Substitutions in a nanobody against a Terriglobus N-acetyltransferase family protein

Target, an N-acetyltransferase family protein from Terriglobus: MQIVIRAAEPEDWLTWERLRYALWPGDDEAHGEEISRFFAGEKTDPEHVLLAEAANTAVGFAELSIRTDLPGLEGKRVGYIEGLYVAEQARHQGVARTLLWAARQWAREQGCETFASDREDRIIVDRNFNIPGRAVFLQA

Starting nanobody, numbered sequentially rather than by an antibody scheme: DVQLVESGGGLVQPGGSLRLSCAASESIFSLSVMAWYRQGPGEQRELVAVILRKGGAYYADSVKGRFTISRDNAKNMVYLLMSNLRPEDTAVYYCNRDTEEPWGQGTQVTVSS

The two are predicted to dock like this:
Amino acid sequence: MQIVIRAAEPEDWLTWERLRYALWPGDDEAHGEEISRFFAGEKTDPEHVLLAEAANTAVGFAELSIRTDLPGLEGKRVGYIEGLYVAEQARHQGVARTLLWAARQWAREQGCETFASDREDRIIVDRNFNIPGRAVFLQA
Amino acid sequence: DVQLVESGGGLVQPGGSLRLSCAASESIFSLSVMAWYRQGPGEQRELVAVILRKGGAYYADSVKGRFTISRDNAKNMVYLLMSNLRPEDTAVYYCNRDTEEPWGQGTQVTVSS
Repeated sequence: MQIVIRAAEPEDWLTWERLRYALWPGDDEAHGEEISRFFAGEKTDPEHVLLAEAANTAVGFAELSIRTDLPGLEGKRVGYIEGLYVAEQARHQGVARTLLWAARQWAREQGCETFASDREDRIIVDRNFNIPGRAVFLQA
Repeated sequence: DVQLVESGGGLVQPGGSLRLSCAASESIFSLSVMAWYRQGPGEQRELVAVILRKGGAYYADSVKGRFTISRDNAKNMVYLLMSNLRPEDTAVYYCNRDTEEPWGQGTQVTVSS
């Protein structure tokens, strides 16, 4: 399956809202406000948003930030995944791995010292982030 | 799939007004965020306005203050009231609930002096 990763653009407003709502169900006014603030260029928690497309259909997204306040990493610029979602019909096809690869590339471009996410209530740090030529954790 | 039908377009002079309508064949509107898009000659389709399930609205900078999106869920209708129209508003206008679904035929708005 060919997977394309790209930055979200204003025309993706509906698509991003739908995928975001699937990950975080709740009041659509909160989602709408946050999405609109992001595209207006206001400071928001996600600093970058990636969409994953398979067969020209958006099937996942990742919201990314740069954190400097993570426990154990205070003062370091850390690329961080605020949210990651892949639609059920597209799971187990490499979409999540492709999103993670693109997220790490973005973090490197932003000058981040490392990359992290959480799992349950722990921070998981990417031990391979700074290894040249080893950025691919994905099955191509 | 829900069929969406746009109407209300036409030829209008600069400064004029039009109201576009979007009708659905089913009562799905109360469950969907709805949006208007437009595509001018030789241009990519661009987002114009969004209306949330409960009526909150958001607008592209190019139309803010001039256009008003609204919905009537009882009638399965979404509207776009366009005021103070400009030549650059000339486009085919589409409503949509999911850009991954087929687009309707749209309704042409032409603003010329």

All structures and outcomes here were computed, not measured, and real binding may differ.

The first mutant, A to M at position 35 in the binder's CDR1, was predicted to be strongly deleterious. Alanine had rested against the target's helical L14, whereas the mutant could not be placed reliably on the target. There may have been too little room for methionine. The starting design remained the incumbent, the best so far.

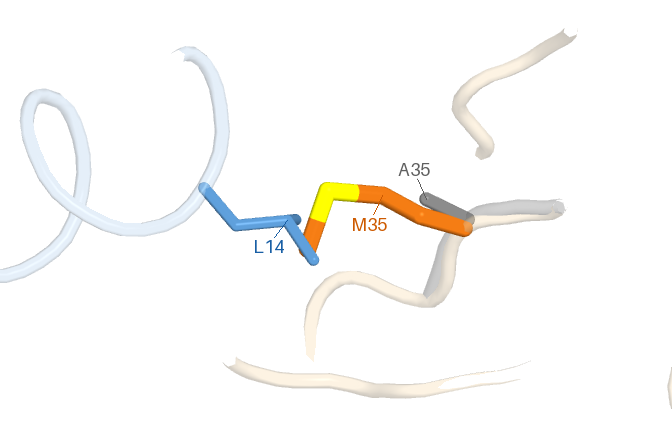
A to M at position 35 near target L14, overlaid on the incumbent's pose, with the old side chain gray, the new one orange and the target blue. These views use one predicted model apiece and draw its polar contacts as dashes; only those that persist from model to model count as bonds in the text.

Combining K to H at position 54 in CDR2 with R to A at 97 and E to G at 100 in CDR3 was also predicted to be highly deleterious. Binder K54 and R97 had only grazed target E29 and L14, respectively, while E100 lay against target T57. No dependable complex emerged, and no single substitution could be blamed.

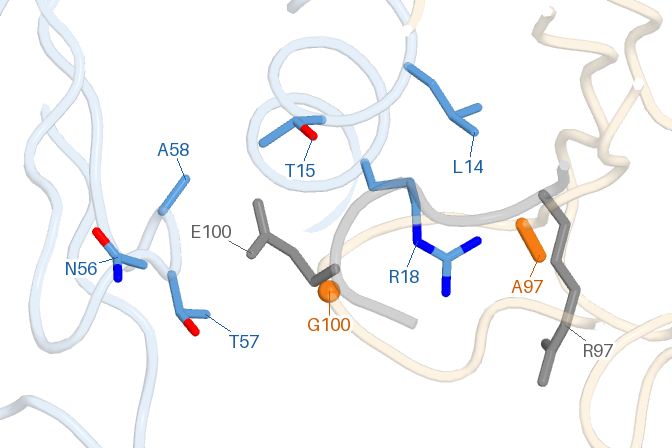
R to A at position 97 and E to G at 100, with target L14, R18 and T57.

On its own, R to Q at position 97 was predicted to be neutral. Both side chains merely brushed target L14, suggesting that the positive charge contributed little here. The incumbent kept its arginine.

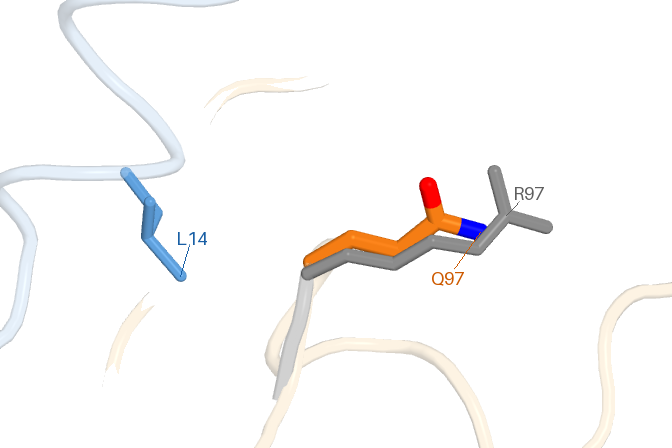
R to Q at position 97 beside target L14.

A to E at position 35, D to G at 98 and T to S at 99 together gave a strongly deleterious prediction. The binding mode became uncertain. The mutant put an acid where alanine had met the nonpolar target L14, removed the aspartate that paired with target R18, and trimmed the threonine that hydrogen-bonded to target T15. Any of these could have contributed, and none was kept.

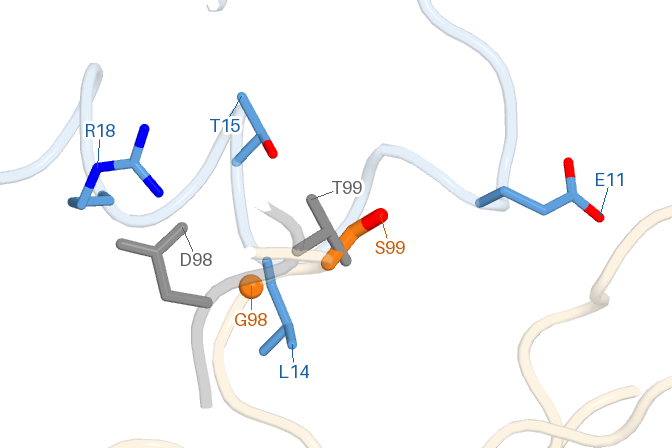
D to G at position 98 and T to S at 99, overlaid on the incumbent's pose near target L14, T15 and R18.

N to Q at position 96, at the base of CDR3, was predicted to be beneficial, and this mutant became the incumbent. Both amides sat at the very edge of contact with target L14, so the residue's own contacts did not explain the gain. An indirect effect on the seating of CDR3 was possible.

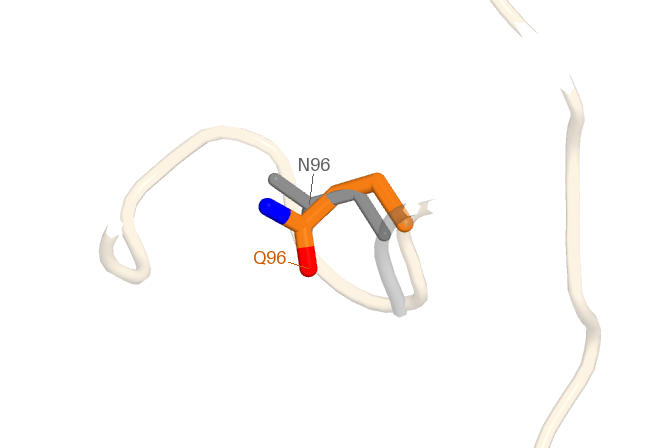
N to Q at position 96, with no target residue near enough to be drawn.

A CDR2 mutant carrying V to M at position 50, L to A at 52 and Y to E at 58 was predicted to be severely deleterious. All the original side chains had lain against target W13, with L52 also reaching target D28 and E29, and Y58 covering target G32, E33 and S36. The mutant had no credible pose. It may have lost nonpolar cover for the tryptophan while bringing a negative charge to an acidic patch.

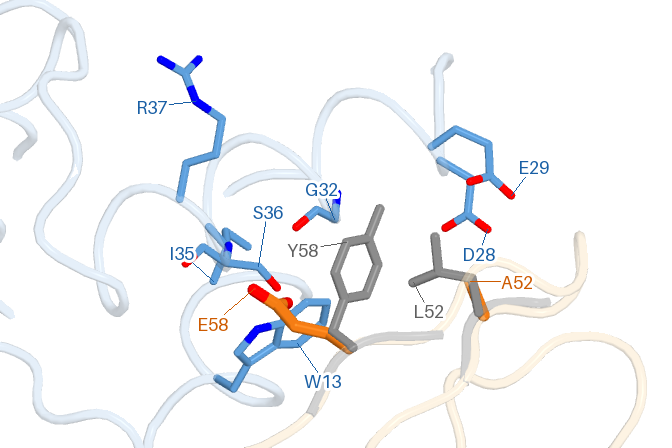
L to A at position 52 and Y to E at 58, overlaid on the incumbent's pose near target W13, D28, E29 and S36.

Q to L at position 96, T to Q at 99 and E to A at 100 were jointly predicted to be beneficial. Threonine 99 had hydrogen-bonded to target T15; the longer glutamine kept that bond, reached the backbone of target E11 and T15, and leaned on L14. Alanine 100 hardly reached target T57, giving up the glutamate's contact there, its salt bridge to target R18 and its hydrogen bond to the target A58 backbone. L96 stayed marginal to the interface. Elsewhere, binder V33, R53 and D98 gained packing with target E17, Y21 and R18, respectively, while L52 left target W13. Glutamine's reach may have offset the loss at 100, and all three substitutions entered the incumbent.

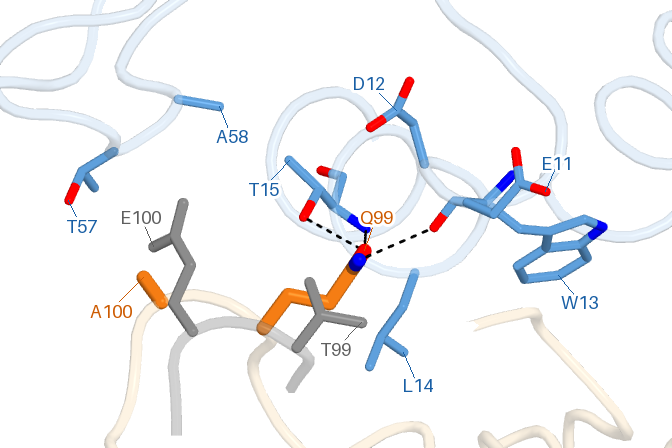
T to Q at position 99 and E to A at 100, with target E11, L14, T15 and T57.

The prediction for V to L at position 33 in CDR1, V to I at 50 and R to L at 97 was markedly deleterious. Binder V33 had fitted against target L14 and E17, V50 against W13, and the backbone of R97 now bonded to target R18. No reliable complex was obtained. Enlarging both valines may have crowded the target helix, although the change at 97 could not be excluded.

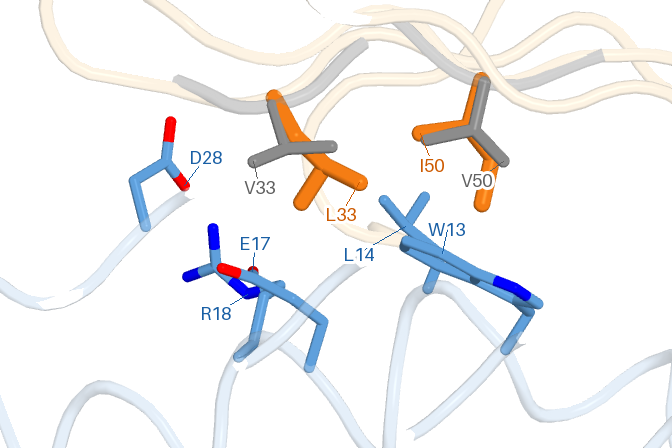
V to L at position 33 and V to I at 50, overlaid on the incumbent's pose near target W13, L14 and E17.

Next came L to K at position 52, R to F at 97 and A to H at 100, a set predicted to be strongly deleterious. L52 had touched target D28 and E29, so lysine might have seemed complementary, but the mutant found no convincing placement. The new rings at 97, whose backbone had bonded to target R18, and at 100, near target T57, were equally possible causes.

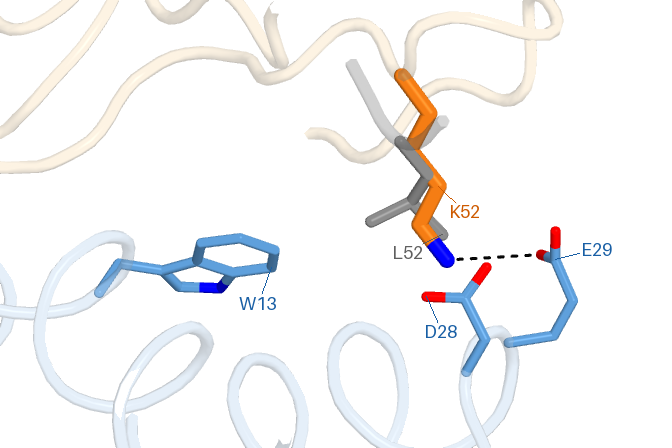
L to K at position 52 beside target W13, D28 and E29.

Reverting A to E at position 100 alone was predicted to be highly deleterious. The glutamate settled against target T57 without recovering the salt bridge to R18. Binder Q99 lost its packing on target L14 and its bond to the T15 backbone, although L52 regained target W13. The long side chains at 99 and 100 appeared to interfere with each other, and alanine was retained.

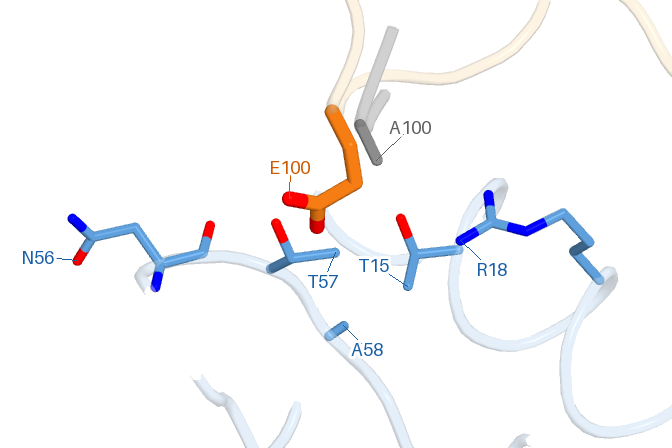
A to E at position 100, with target R18, T57 and A58.

A large deleterious effect was predicted for Y to L at position 58, D to K at 98 and A to G at 100. The tyrosine had spanned target W13, G32, E33 and S36 and bonded to the E33 backbone, while D98 formed a salt bridge with target R18. The pose was left unresolved. Leucine lacks the ring and hydroxyl, lysine could repel R18, and glycine may have loosened CDR3, but these effects were not separated.

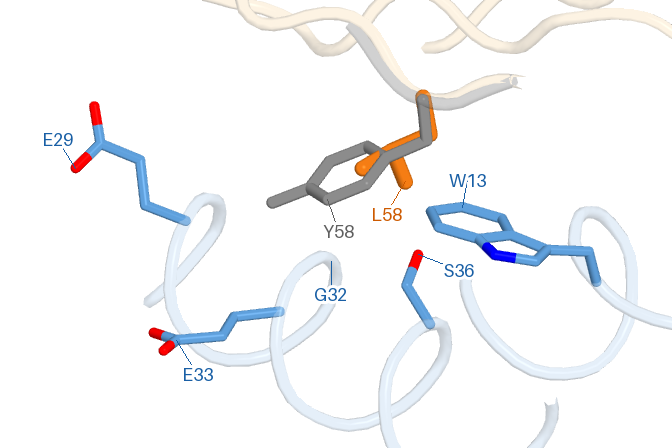
Y to L at position 58, overlaid on the incumbent's pose near target W13, G32, E33 and S36.

The single reversion of Q to T at position 99 was predicted to be deleterious. Threonine still hydrogen-bonded to target T15 but reached neither L14 nor the backbone of E11 and T15, and binder V33 slipped off target E17. With alanine at 100, the longer glutamine seemed the better fit, and it stayed.

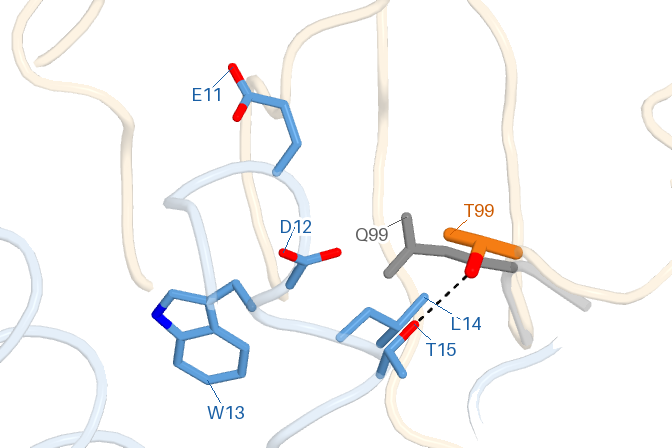
Q to T at position 99, with target E11, L14 and T15.

V to I at position 33, R to K at 53 and D to N at 98, though chemically conservative, were together predicted to be severely deleterious. Binder V33 had met target L14 and E17, R53 had formed salt bridges with target E17 and D28, and D98 had paired with target R18. The mutant could not be positioned with confidence. Extra bulk at 33, a shorter base at 53 or the lost charge at 98 might each have mattered.

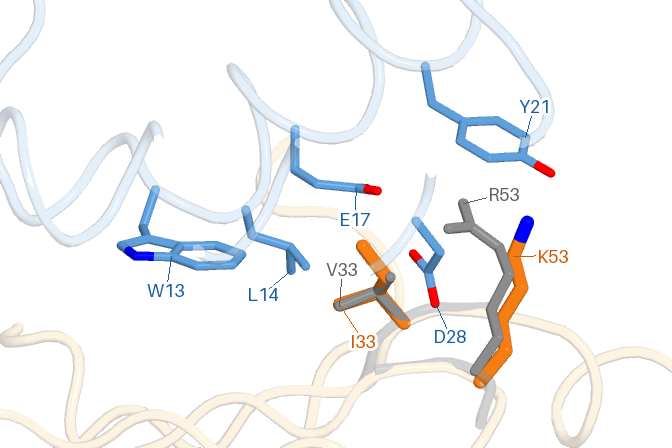
V to I at position 33 and R to K at 53, overlaid on the incumbent's pose near target L14, E17, Y21 and D28.

A mutant with V to T at position 33, Q to T at 99 and A to E at 100 was predicted to be beneficial and replaced the incumbent. Threonine 33, about the size of valine, kept the contact with target L14, added W13 and hydrogen-bonded to E17. T99 held only its bond to target T15, while E100 again paired with target R18, lay on T57 and bonded to the A58 backbone. Framework L47 gained contacts with target P10 and E11; binder R53 let go of target E17 and Y21, and L52 of D28. Each reversion had been deleterious alone, so positions 99 and 100 probably acted as a pair. The new hydroxyl at 33 plausibly helped too, but was never tested in isolation.

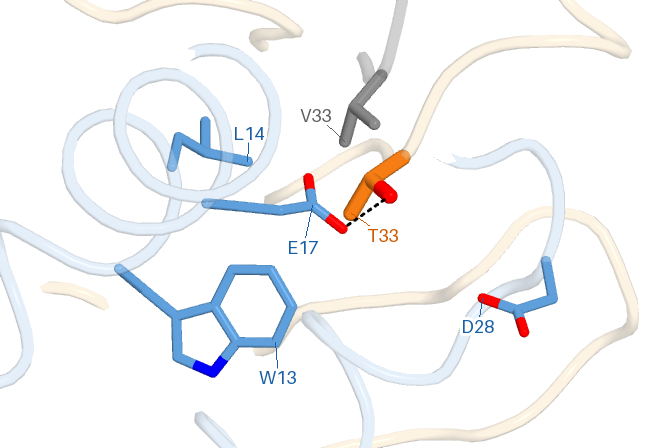
V to T at position 33, with target W13, L14 and E17.

T to E at position 33, A to P at 35 and Y to P at 58 made a mutant predicted to be strongly deleterious. It yielded no trustworthy complex. Glutamate would face target E17, a like charge, where threonine had made a hydrogen bond. The prolines could have distorted the binder's strands while replacing the alanine against target L14 and the tyrosine that now covered target W13, S36 and F39.

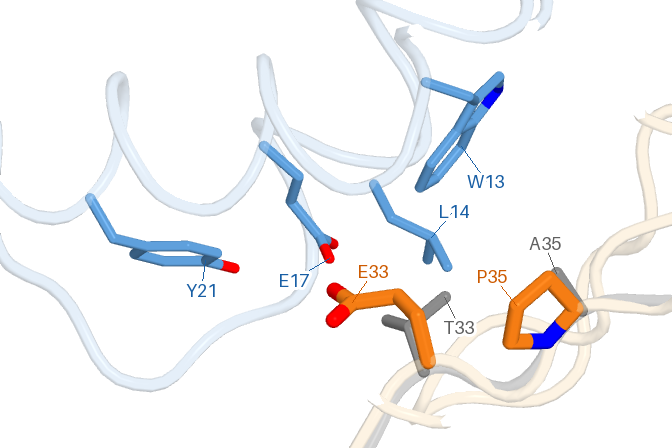
T to E at position 33 and A to P at 35, overlaid on the incumbent's pose near target W13, L14 and E17.

In CDR3, L to N at position 96, T to Y at 99 and E to K at 100 were predicted to be highly deleterious as a group. Again the pose was doubtful. Binder L96 had scarcely met the target, but lysine reversed the charge facing target R18, and tyrosine may have been too bulky for the threonine's place beside target T15.

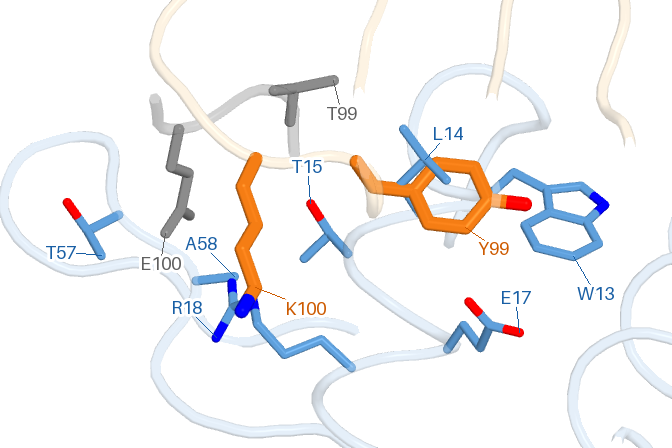
T to Y at position 99 and E to K at 100, overlaid on the incumbent's pose near target T15, R18 and T57.

R to K at position 97 was predicted to be neutral, leaving the incumbent unchanged. Lysine, like arginine and the earlier glutamine, only skimmed target L14, consistent with a peripheral side chain.

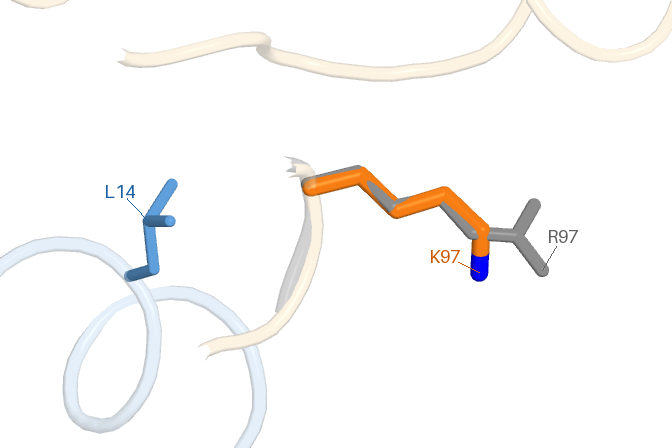
R to K at position 97 beside target L14.

The best design overall was the mutant that introduced T33. It was predicted to be far better than the starting nanobody, with a confidently modelled interface, yet differed from it only by V to T at position 33 and N to L at 96.

Final nanobody: DVQLVESGGGLVQPGGSLRLSCAASESIFSLSTMAWYRQGPGEQRELVAVILRKGGAYYADSVKGRFTISRDNAKNMVYLLMSNLRPEDTAVYYCLRDTEEPWGQGTQVTVSS

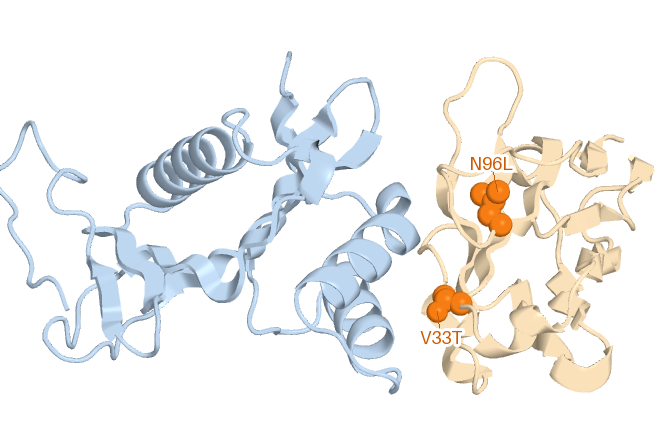
The final complex, with the target pale blue, the binder pale orange and the side chains changed at positions 33 and 96 as orange spheres.

The predictions favored a binder that closely covered the target helix bearing W13 and L14. Binder L47, V50, L52 and Y58 supplied nonpolar and aromatic surface around the tryptophan, while small side chains at 33 and 35 met the leucine, with T33 also offering a hydroxyl to target E17. Around this core, binder Y37 and L47 held target E11, and the backbone of R53 and K54 bonded to target E29. In CDR3, the favored pairing was threonine at 99 for target T15 with glutamate at 100 for target R18, T57 and A58; glutamine with alanine was an alternative. Position 96 carried leucine without a clear contact-based reason, and 97 tolerated glutamine or lysine.

The predictions argued against methionine at 35 and against mixing the two pairings at 99 and 100. More tentatively, since the evidence came from combined substitutions, they disfavored larger side chains at 33 and 50, loss of the tyrosine at 58 or the aspartate at 98, prolines in the contacting strands, and like charges opposite target E17 or R18.